Target, the radical SAM core domain of Medicago truncatula mitochondrial lipoyl synthase: ETGTATATIMILGDTCTRGCRFCNVKTSRTPPPPDPDEPTNVAEAIASWGLDYVVITSVGRDDLPDQGSSHFTETVQKLKILKPSILIEALVPDFRGNAECVEKVSKSGLDVFAHNIETVEELQSAVRDHRANFNQSLDVLRMAKDYAPAGTLTKTSIMLGCGETPDQIVKTMEKVRAAGVDVMTFGQYMRPSKRHMPVSEYITPEAFEKYQTLGMEMGFR

Starting minibinder, 65 residues: FEVRLDVRDDDDDDFYRVELIVIVRNRNGRRVRKRVRQRVRKGGRIYEVRIRIDGIRIILTYRIR

The site comprised the target's Ala5 to Met10 strand, which paired with the binder's fifth strand, a helix carrying Trp49, and a patch around Met190 and Phe208. All structures and outcomes here were computed, and none came from an assay. Each step mutated the parent, meaning the best binder so far.

## Step 1: F1Y/E2D/R45D/T61I

Binder Phe1 touched target Ala7, Trp49 and Leu51, and Glu2 touched target Thr2. Binder Arg45 and Thr61 hydrogen-bonded to the target backbone at Phe186 and Thr6, respectively. The variant ranked worse. It had no reliable pose, leaving the cause open.

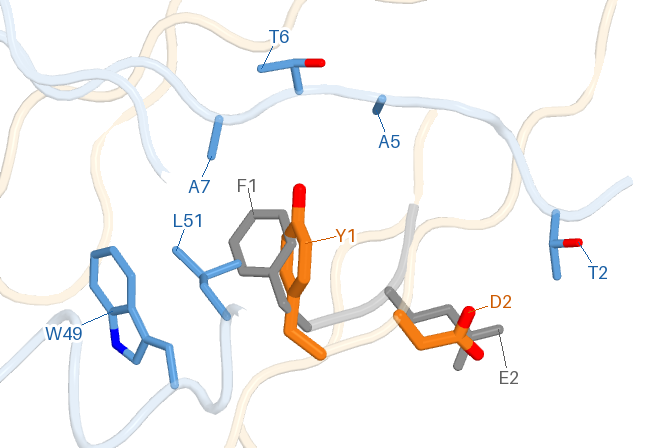
F1Y and E2D near target Thr2 and Trp49, with old side chains gray, new ones orange and target residues blue. These views use one predicted model apiece and draw its polar contacts as dashes; a bond that most other predictions lack is treated as absent in the text.

## Step 2: R4K/L5F

Binder Arg4 rested against target Glu1, which Leu5 only grazed. The ranking hardly moved, and the parent stayed. Phe5 reached target Ala5, but Lys4 held no steady contact, so gains and losses may have cancelled.

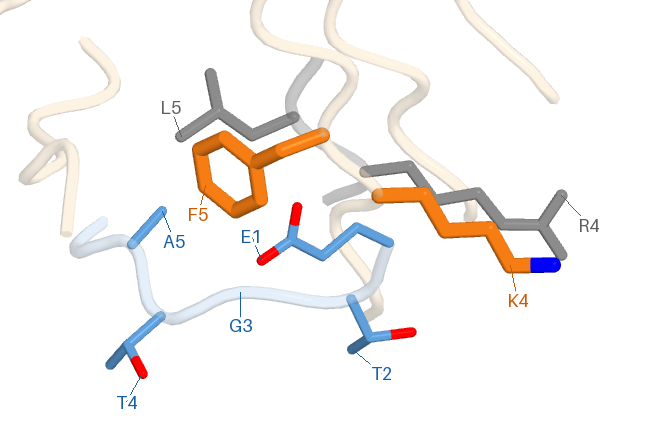
R4K and L5F beside target Glu1 through Ala5.

## Step 3: I56F/I58V

In the binder's fifth strand, Ile56 lay against target Val42, Ala45 and Trp49, and Ile58 against target Ala7, Ile9 and Trp49. The pair was expected to enhance affinity and was carried forward. Phe56 added target Asn41, while Val58 gave up Ile9. A ring may cover the helix more fully, though neither mutation was tested alone.

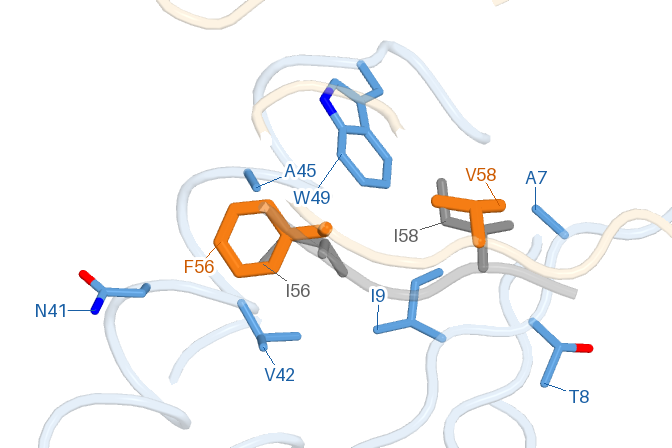
I56F and I58V with target Ala7, Ile9, Asn41 and Trp49.

## Step 4: V3S/L5R/I53V

Binder Val3 contacted target Ala5, Leu5 brushed the target's N-terminus, and Ile53 met target Trp49. This variant came out far behind in the prediction. No dependable pose emerged, but all three mutations reduced hydrophobicity, which could have weakened packing.

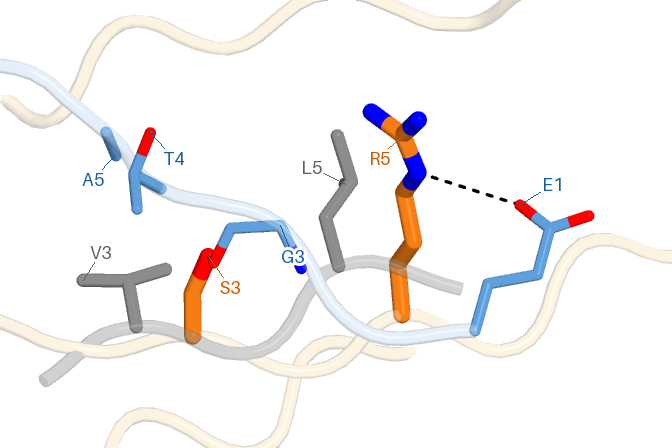
V3S and L5R near target Glu1 and Ala5.

## Step 5: R41E/F56L/Y62H

Binder Arg41 touched target Met190 and Tyr202, Phe56 covered the target helix, and Tyr62 met target Ala5. The result ranked far worse. The binder could not be placed with confidence, so the charge reversal and the altered packing both remained suspects.

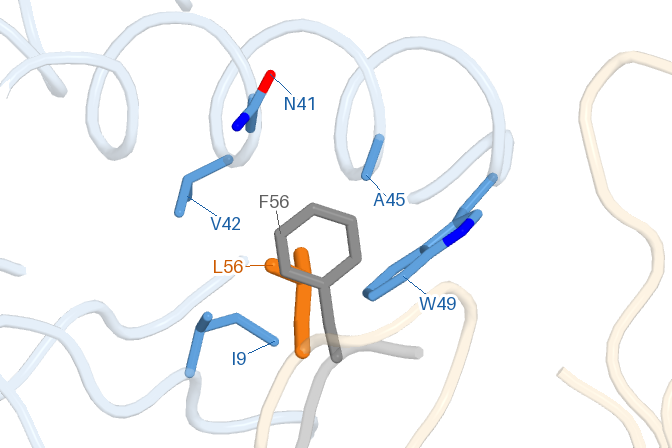
F56L with target Asn41, Val42, Ala45 and Trp49.

## Step 6: F1M/G44L/R45P

Among the binder's loop residues, Phe1 lay against target Trp49, Gly50 and Leu51, Gly44 skimmed target Gln188 and Met190, and Arg45 touched target Phe208. The variant ranked better and became the parent.

Met1 added a backbone hydrogen bond to target Gly50, Leu44 settled against target Gln188 and Met190, and Pro45 met target Gly187 and Phe208. Leucine offers nonpolar surface that glycine lacks, and proline may have stiffened the loop, but the credit belonged to the set.

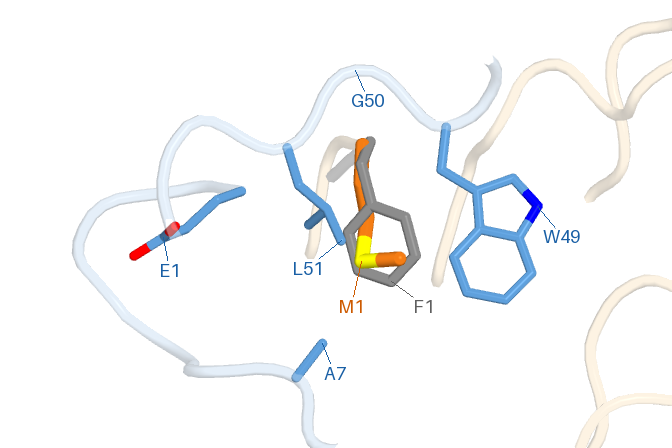
F1M beside target Trp49, Gly50 and Leu51.

## Step 7: E2M/L44V/L60G

Binder Glu2 had no stable partner, Leu44 contacted target Gln188 and Met190, and Leu60 sat on target Ala7. These mutations were expected to reduce affinity sharply. The pose was uncertain. Glycine removes side-chain packing and favors strands poorly, making L60G a plausible contributor.

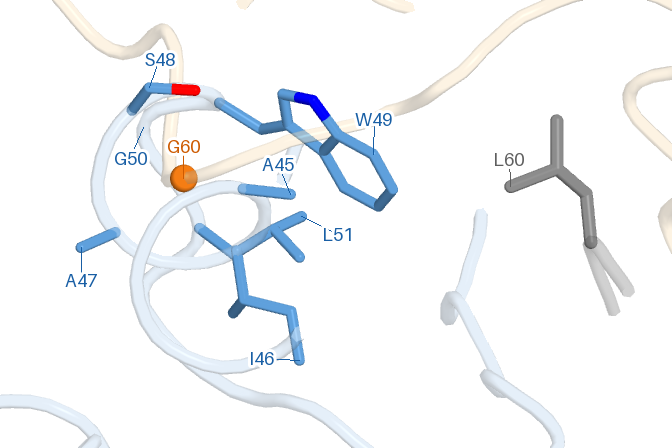
L60G, laid onto the parent's pose, with target Ala45 through Leu51.

## Step 8: M1V/V3T

Binder Met1 nestled against target Trp49 and Leu51, and Val3 against target Ala5. The pair ranked far worse. Val1 preserved methionine's contacts, whereas Thr3 left Ala5 and hydrogen-bonded to the target's Gly3 backbone. That polar contact may have been a poor substitute for nonpolar packing.

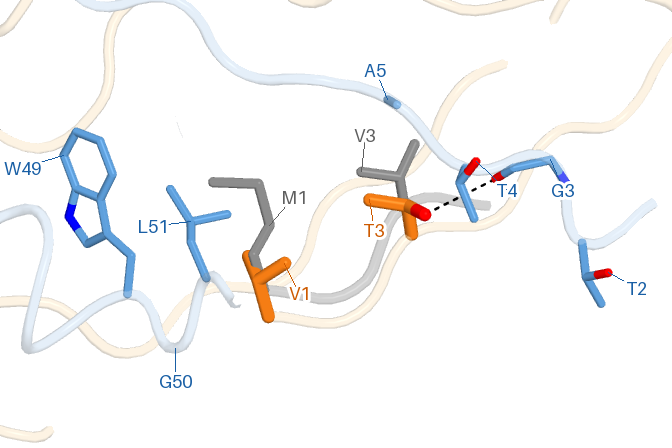
M1V and V3T with target Gly3, Ala5 and Trp49.

## Step 9: E2K/R41D/I53Y

Binder Arg41 touched target Tyr202 and Ile53 touched target Trp49, while Glu2 lacked a lasting contact. The prediction put this variant far behind. Asp41 lost Tyr202. Tyr53 stayed on Trp49, but binder Met1 no longer packed there, perhaps crowded out by the ring.

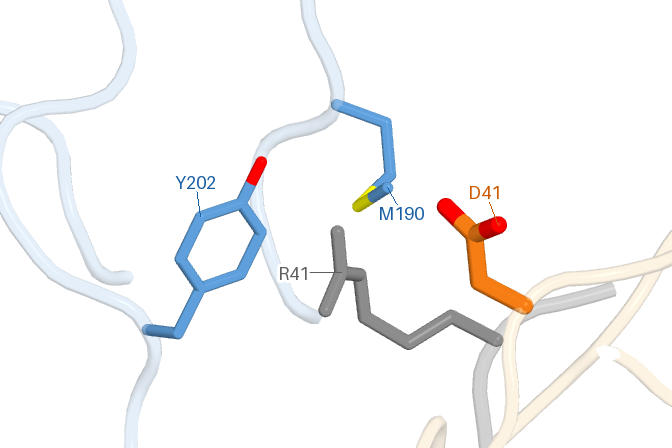
R41D near target Met190 and Tyr202.

## Step 10: D54M/Y62L

Binder Asp54 hydrogen-bonded to target Trp49 from a loop, and Tyr62 rested on target Ala5. Affinity was expected to fall steeply. Both replacements still touched those partners, but binder Val3 lost Ala5 and Met1 lost its bond to target Gly50. Backbone bonds formed elsewhere, so the contacts explained the drop only partly.

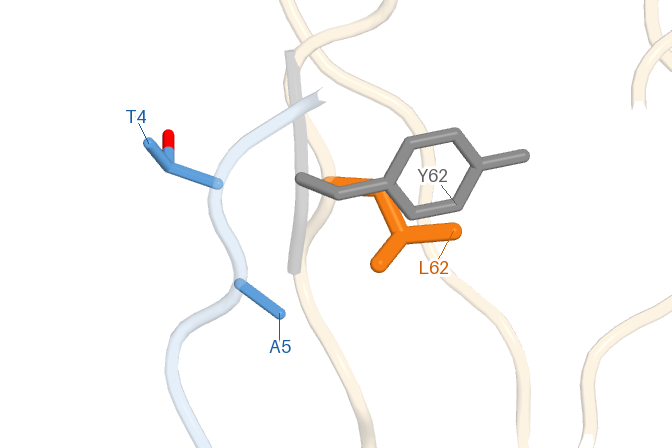
Y62L beside target Thr4 and Ala5.

## Step 11: V24A/R27K

Binder Val24, in the second strand, met target Trp49, and Arg27 lay along target Glu44 and Ala45. The variant came out about level and was not kept. Ala24 still reached Trp49, while Lys27 merely grazed target Ser48, suggesting that arginine's packing was dispensable.

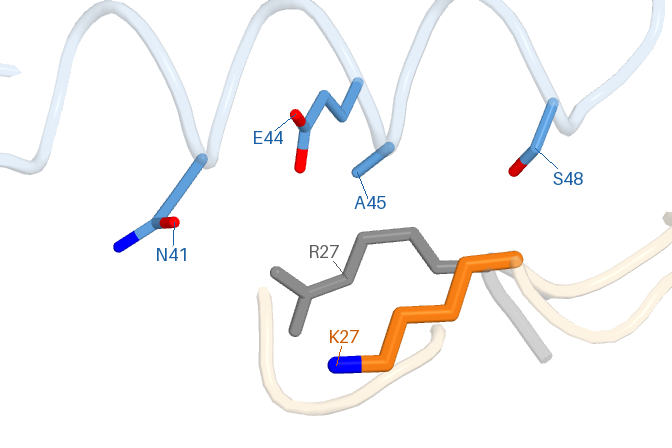
R27K with target Glu44, Ala45 and Ser48.

## Step 12: R27L/R41M/L44F/P45D

Binder Arg27 touched the target helix, while Arg41, Leu44 and Pro45 covered the target patch including Gln188, Met190, Tyr202 and Phe208. The combination ranked far worse. Leu27 held the helix, but Met41 and Asp45 disengaged and Phe44 retained only Met190. Losing most of that patch was the likely cost.

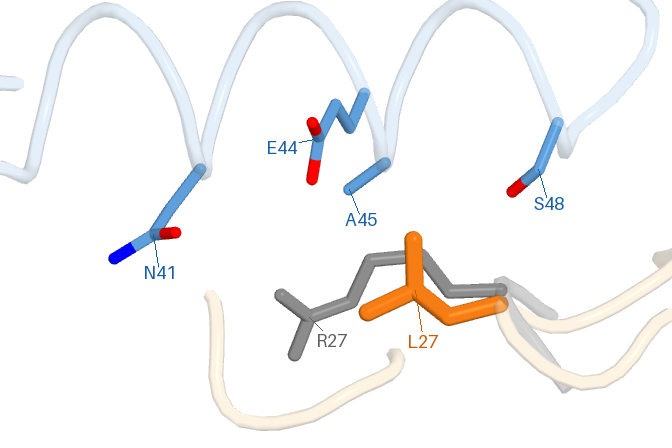
R27L near target Glu44 and Ala45.

## Step 13: F56D/L60M/Y62F

Binder Phe56 faced the target helix, with Leu60 and Tyr62 on target Ala7 and Ala5. A large reduction in affinity was predicted. There was no trustworthy pose, though putting a charged aspartate against target Val42 and Trp49 was probably unfavorable.

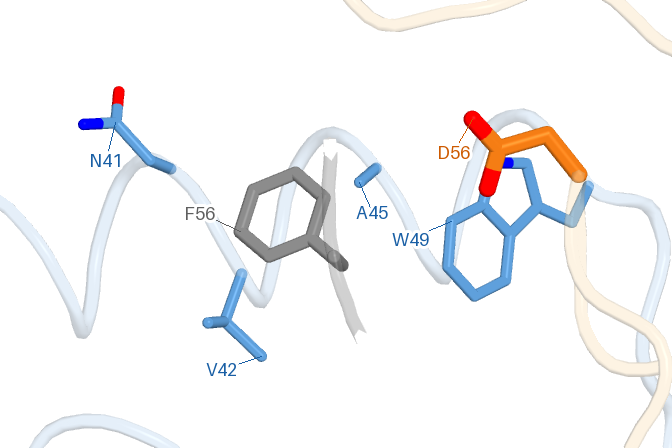
F56D, laid onto the parent's pose, with target Val42, Ala45 and Trp49.

## Step 14: R27H/I53A/R57Q/L60F

Binder Arg27 and Ile53 contacted the target helix, Arg57 reached target Met10, Gly13 and Asp14, and Leu60 met target Ala7. The variant finished far behind in the prediction. His27 disengaged and Gln57 kept only Met10. Ala53 and Phe60 retained their partners, but binder Phe56 lost target Trp49. Thinner coverage of the helix may have contributed.

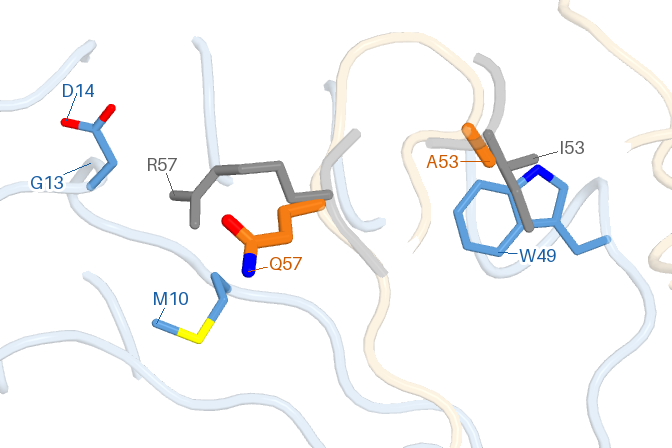
R57Q and I53A with target Met10, Asp14 and Trp49.

## Step 15: E2T/N26L/E48Q/F56H

Binder Glu2 and Glu48 had no persistent target contacts, Asn26 brushed target Ser48 and Trp49, and Phe56 covered target Asn41, Val42, Ala45 and Trp49. This set came out ahead in the prediction and became the parent.

His56 kept the same partners, consistent with a flat ring suiting that surface. Binder Arg57 gained a backbone bond to target Met10, while Asp54 lost its bond to Trp49. The contacts did not reveal which mutation helped.

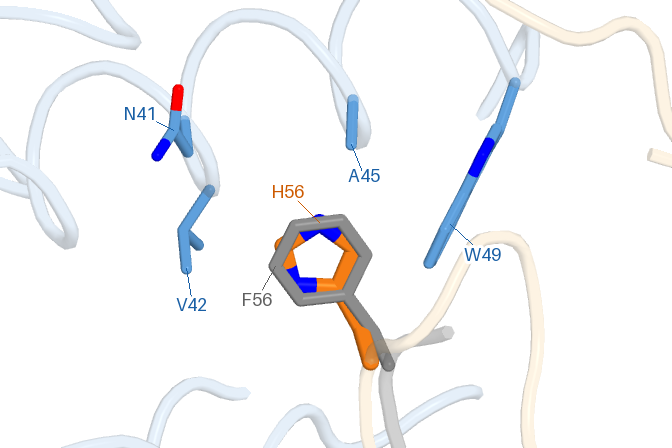
F56H against target Asn41, Val42, Ala45 and Trp49.

## Step 16: R27K/R50P

Binder Arg27 lay on the helix and formed a salt bridge with target Glu44, while binder Arg50 had no regular target partner. Predicted affinity was essentially unchanged, so the parent stayed. Lys27 preserved the bridge, presumably through its positive charge, and Pro50 remained unengaged.

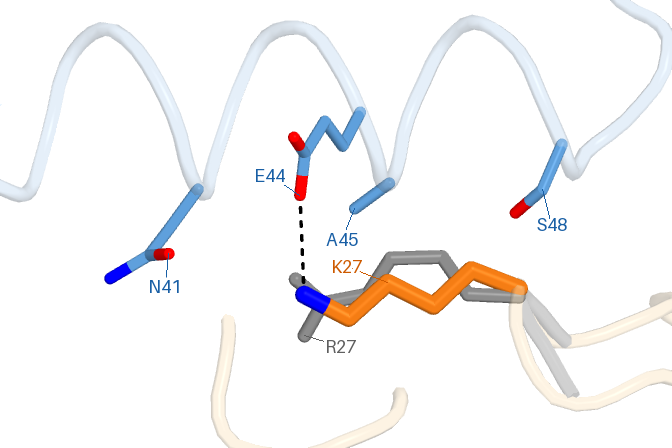
R27K beside target Glu44 and Ser48.

## Step 17: L26N/P45Y/I53L

Binder Leu26 skimmed target Ser48, Pro45 sat on target Phe208, and Ile53 on target Trp49. The variant ranked far worse. Asn26 and Leu53 kept their contacts, but Tyr45 left Phe208 and binder His56 lost target Ala45. Replacing proline may have reshaped the loop, although that mutation was not isolated.

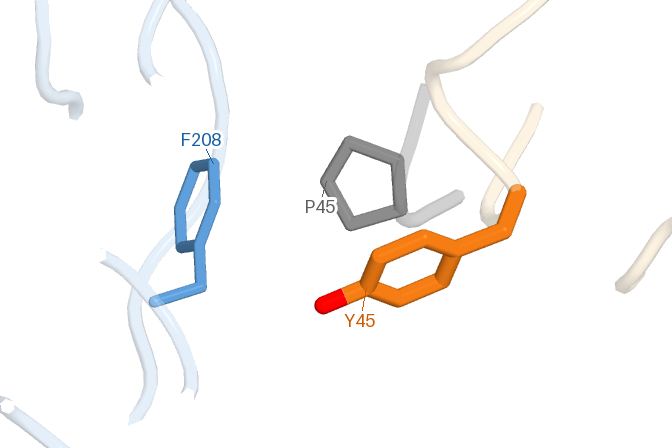
P45Y near target Phe208, with the parent laid onto the new pose.

## The resulting design

The best design came from step 15 and ranked far better than the start, with a confidently predicted interface. It carried F1M/E2T/N26L/G44L/R45P/E48Q/I56H/I58V.

Final sequence: MTVRLDVRDDDDDDFYRVELIVIVRLRNGRRVRKRVRQRVRKGLPIYQVRIRIDGHRVILTYRIR

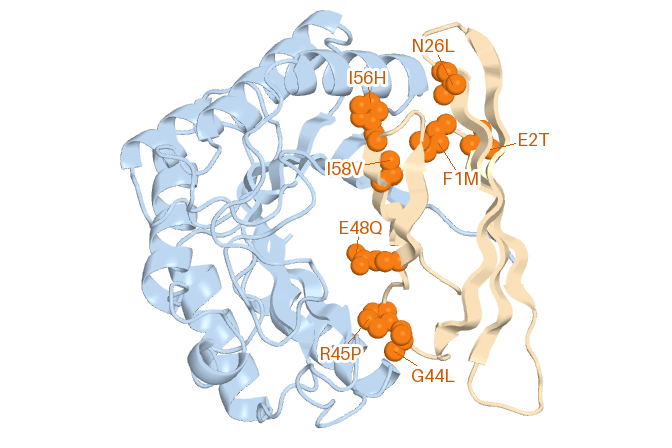
The final complex, with the target pale blue, the binder pale orange and side chains that differ from the start as orange spheres.

The predictions favored backbone pairing of binder residues 57, 59 and 61 with target Met10, Thr8 and Thr6. Alongside, hydrophobic side chains at binder positions 3, 58, 60 and 62 covered target Ala5 and Ala7. Target Trp49 was surrounded by binder Met1, Val24, Ile53, Val58 and a ring at 56, either histidine or phenylalanine.

At the other patch, the favored arrangement put binder Leu44 on target Gln188 and Met190, Pro45 on target Phe208, and Arg41 on target Tyr202. Binder position 27 accepted arginine or lysine near target Glu44.

The predictions disfavored binders with acidic residues at 41, 45 or 56, polar residues at 3, or replacements for Ile53, Leu60 or Tyr62. Those mutations always came with others, so each individual warning remained an inference.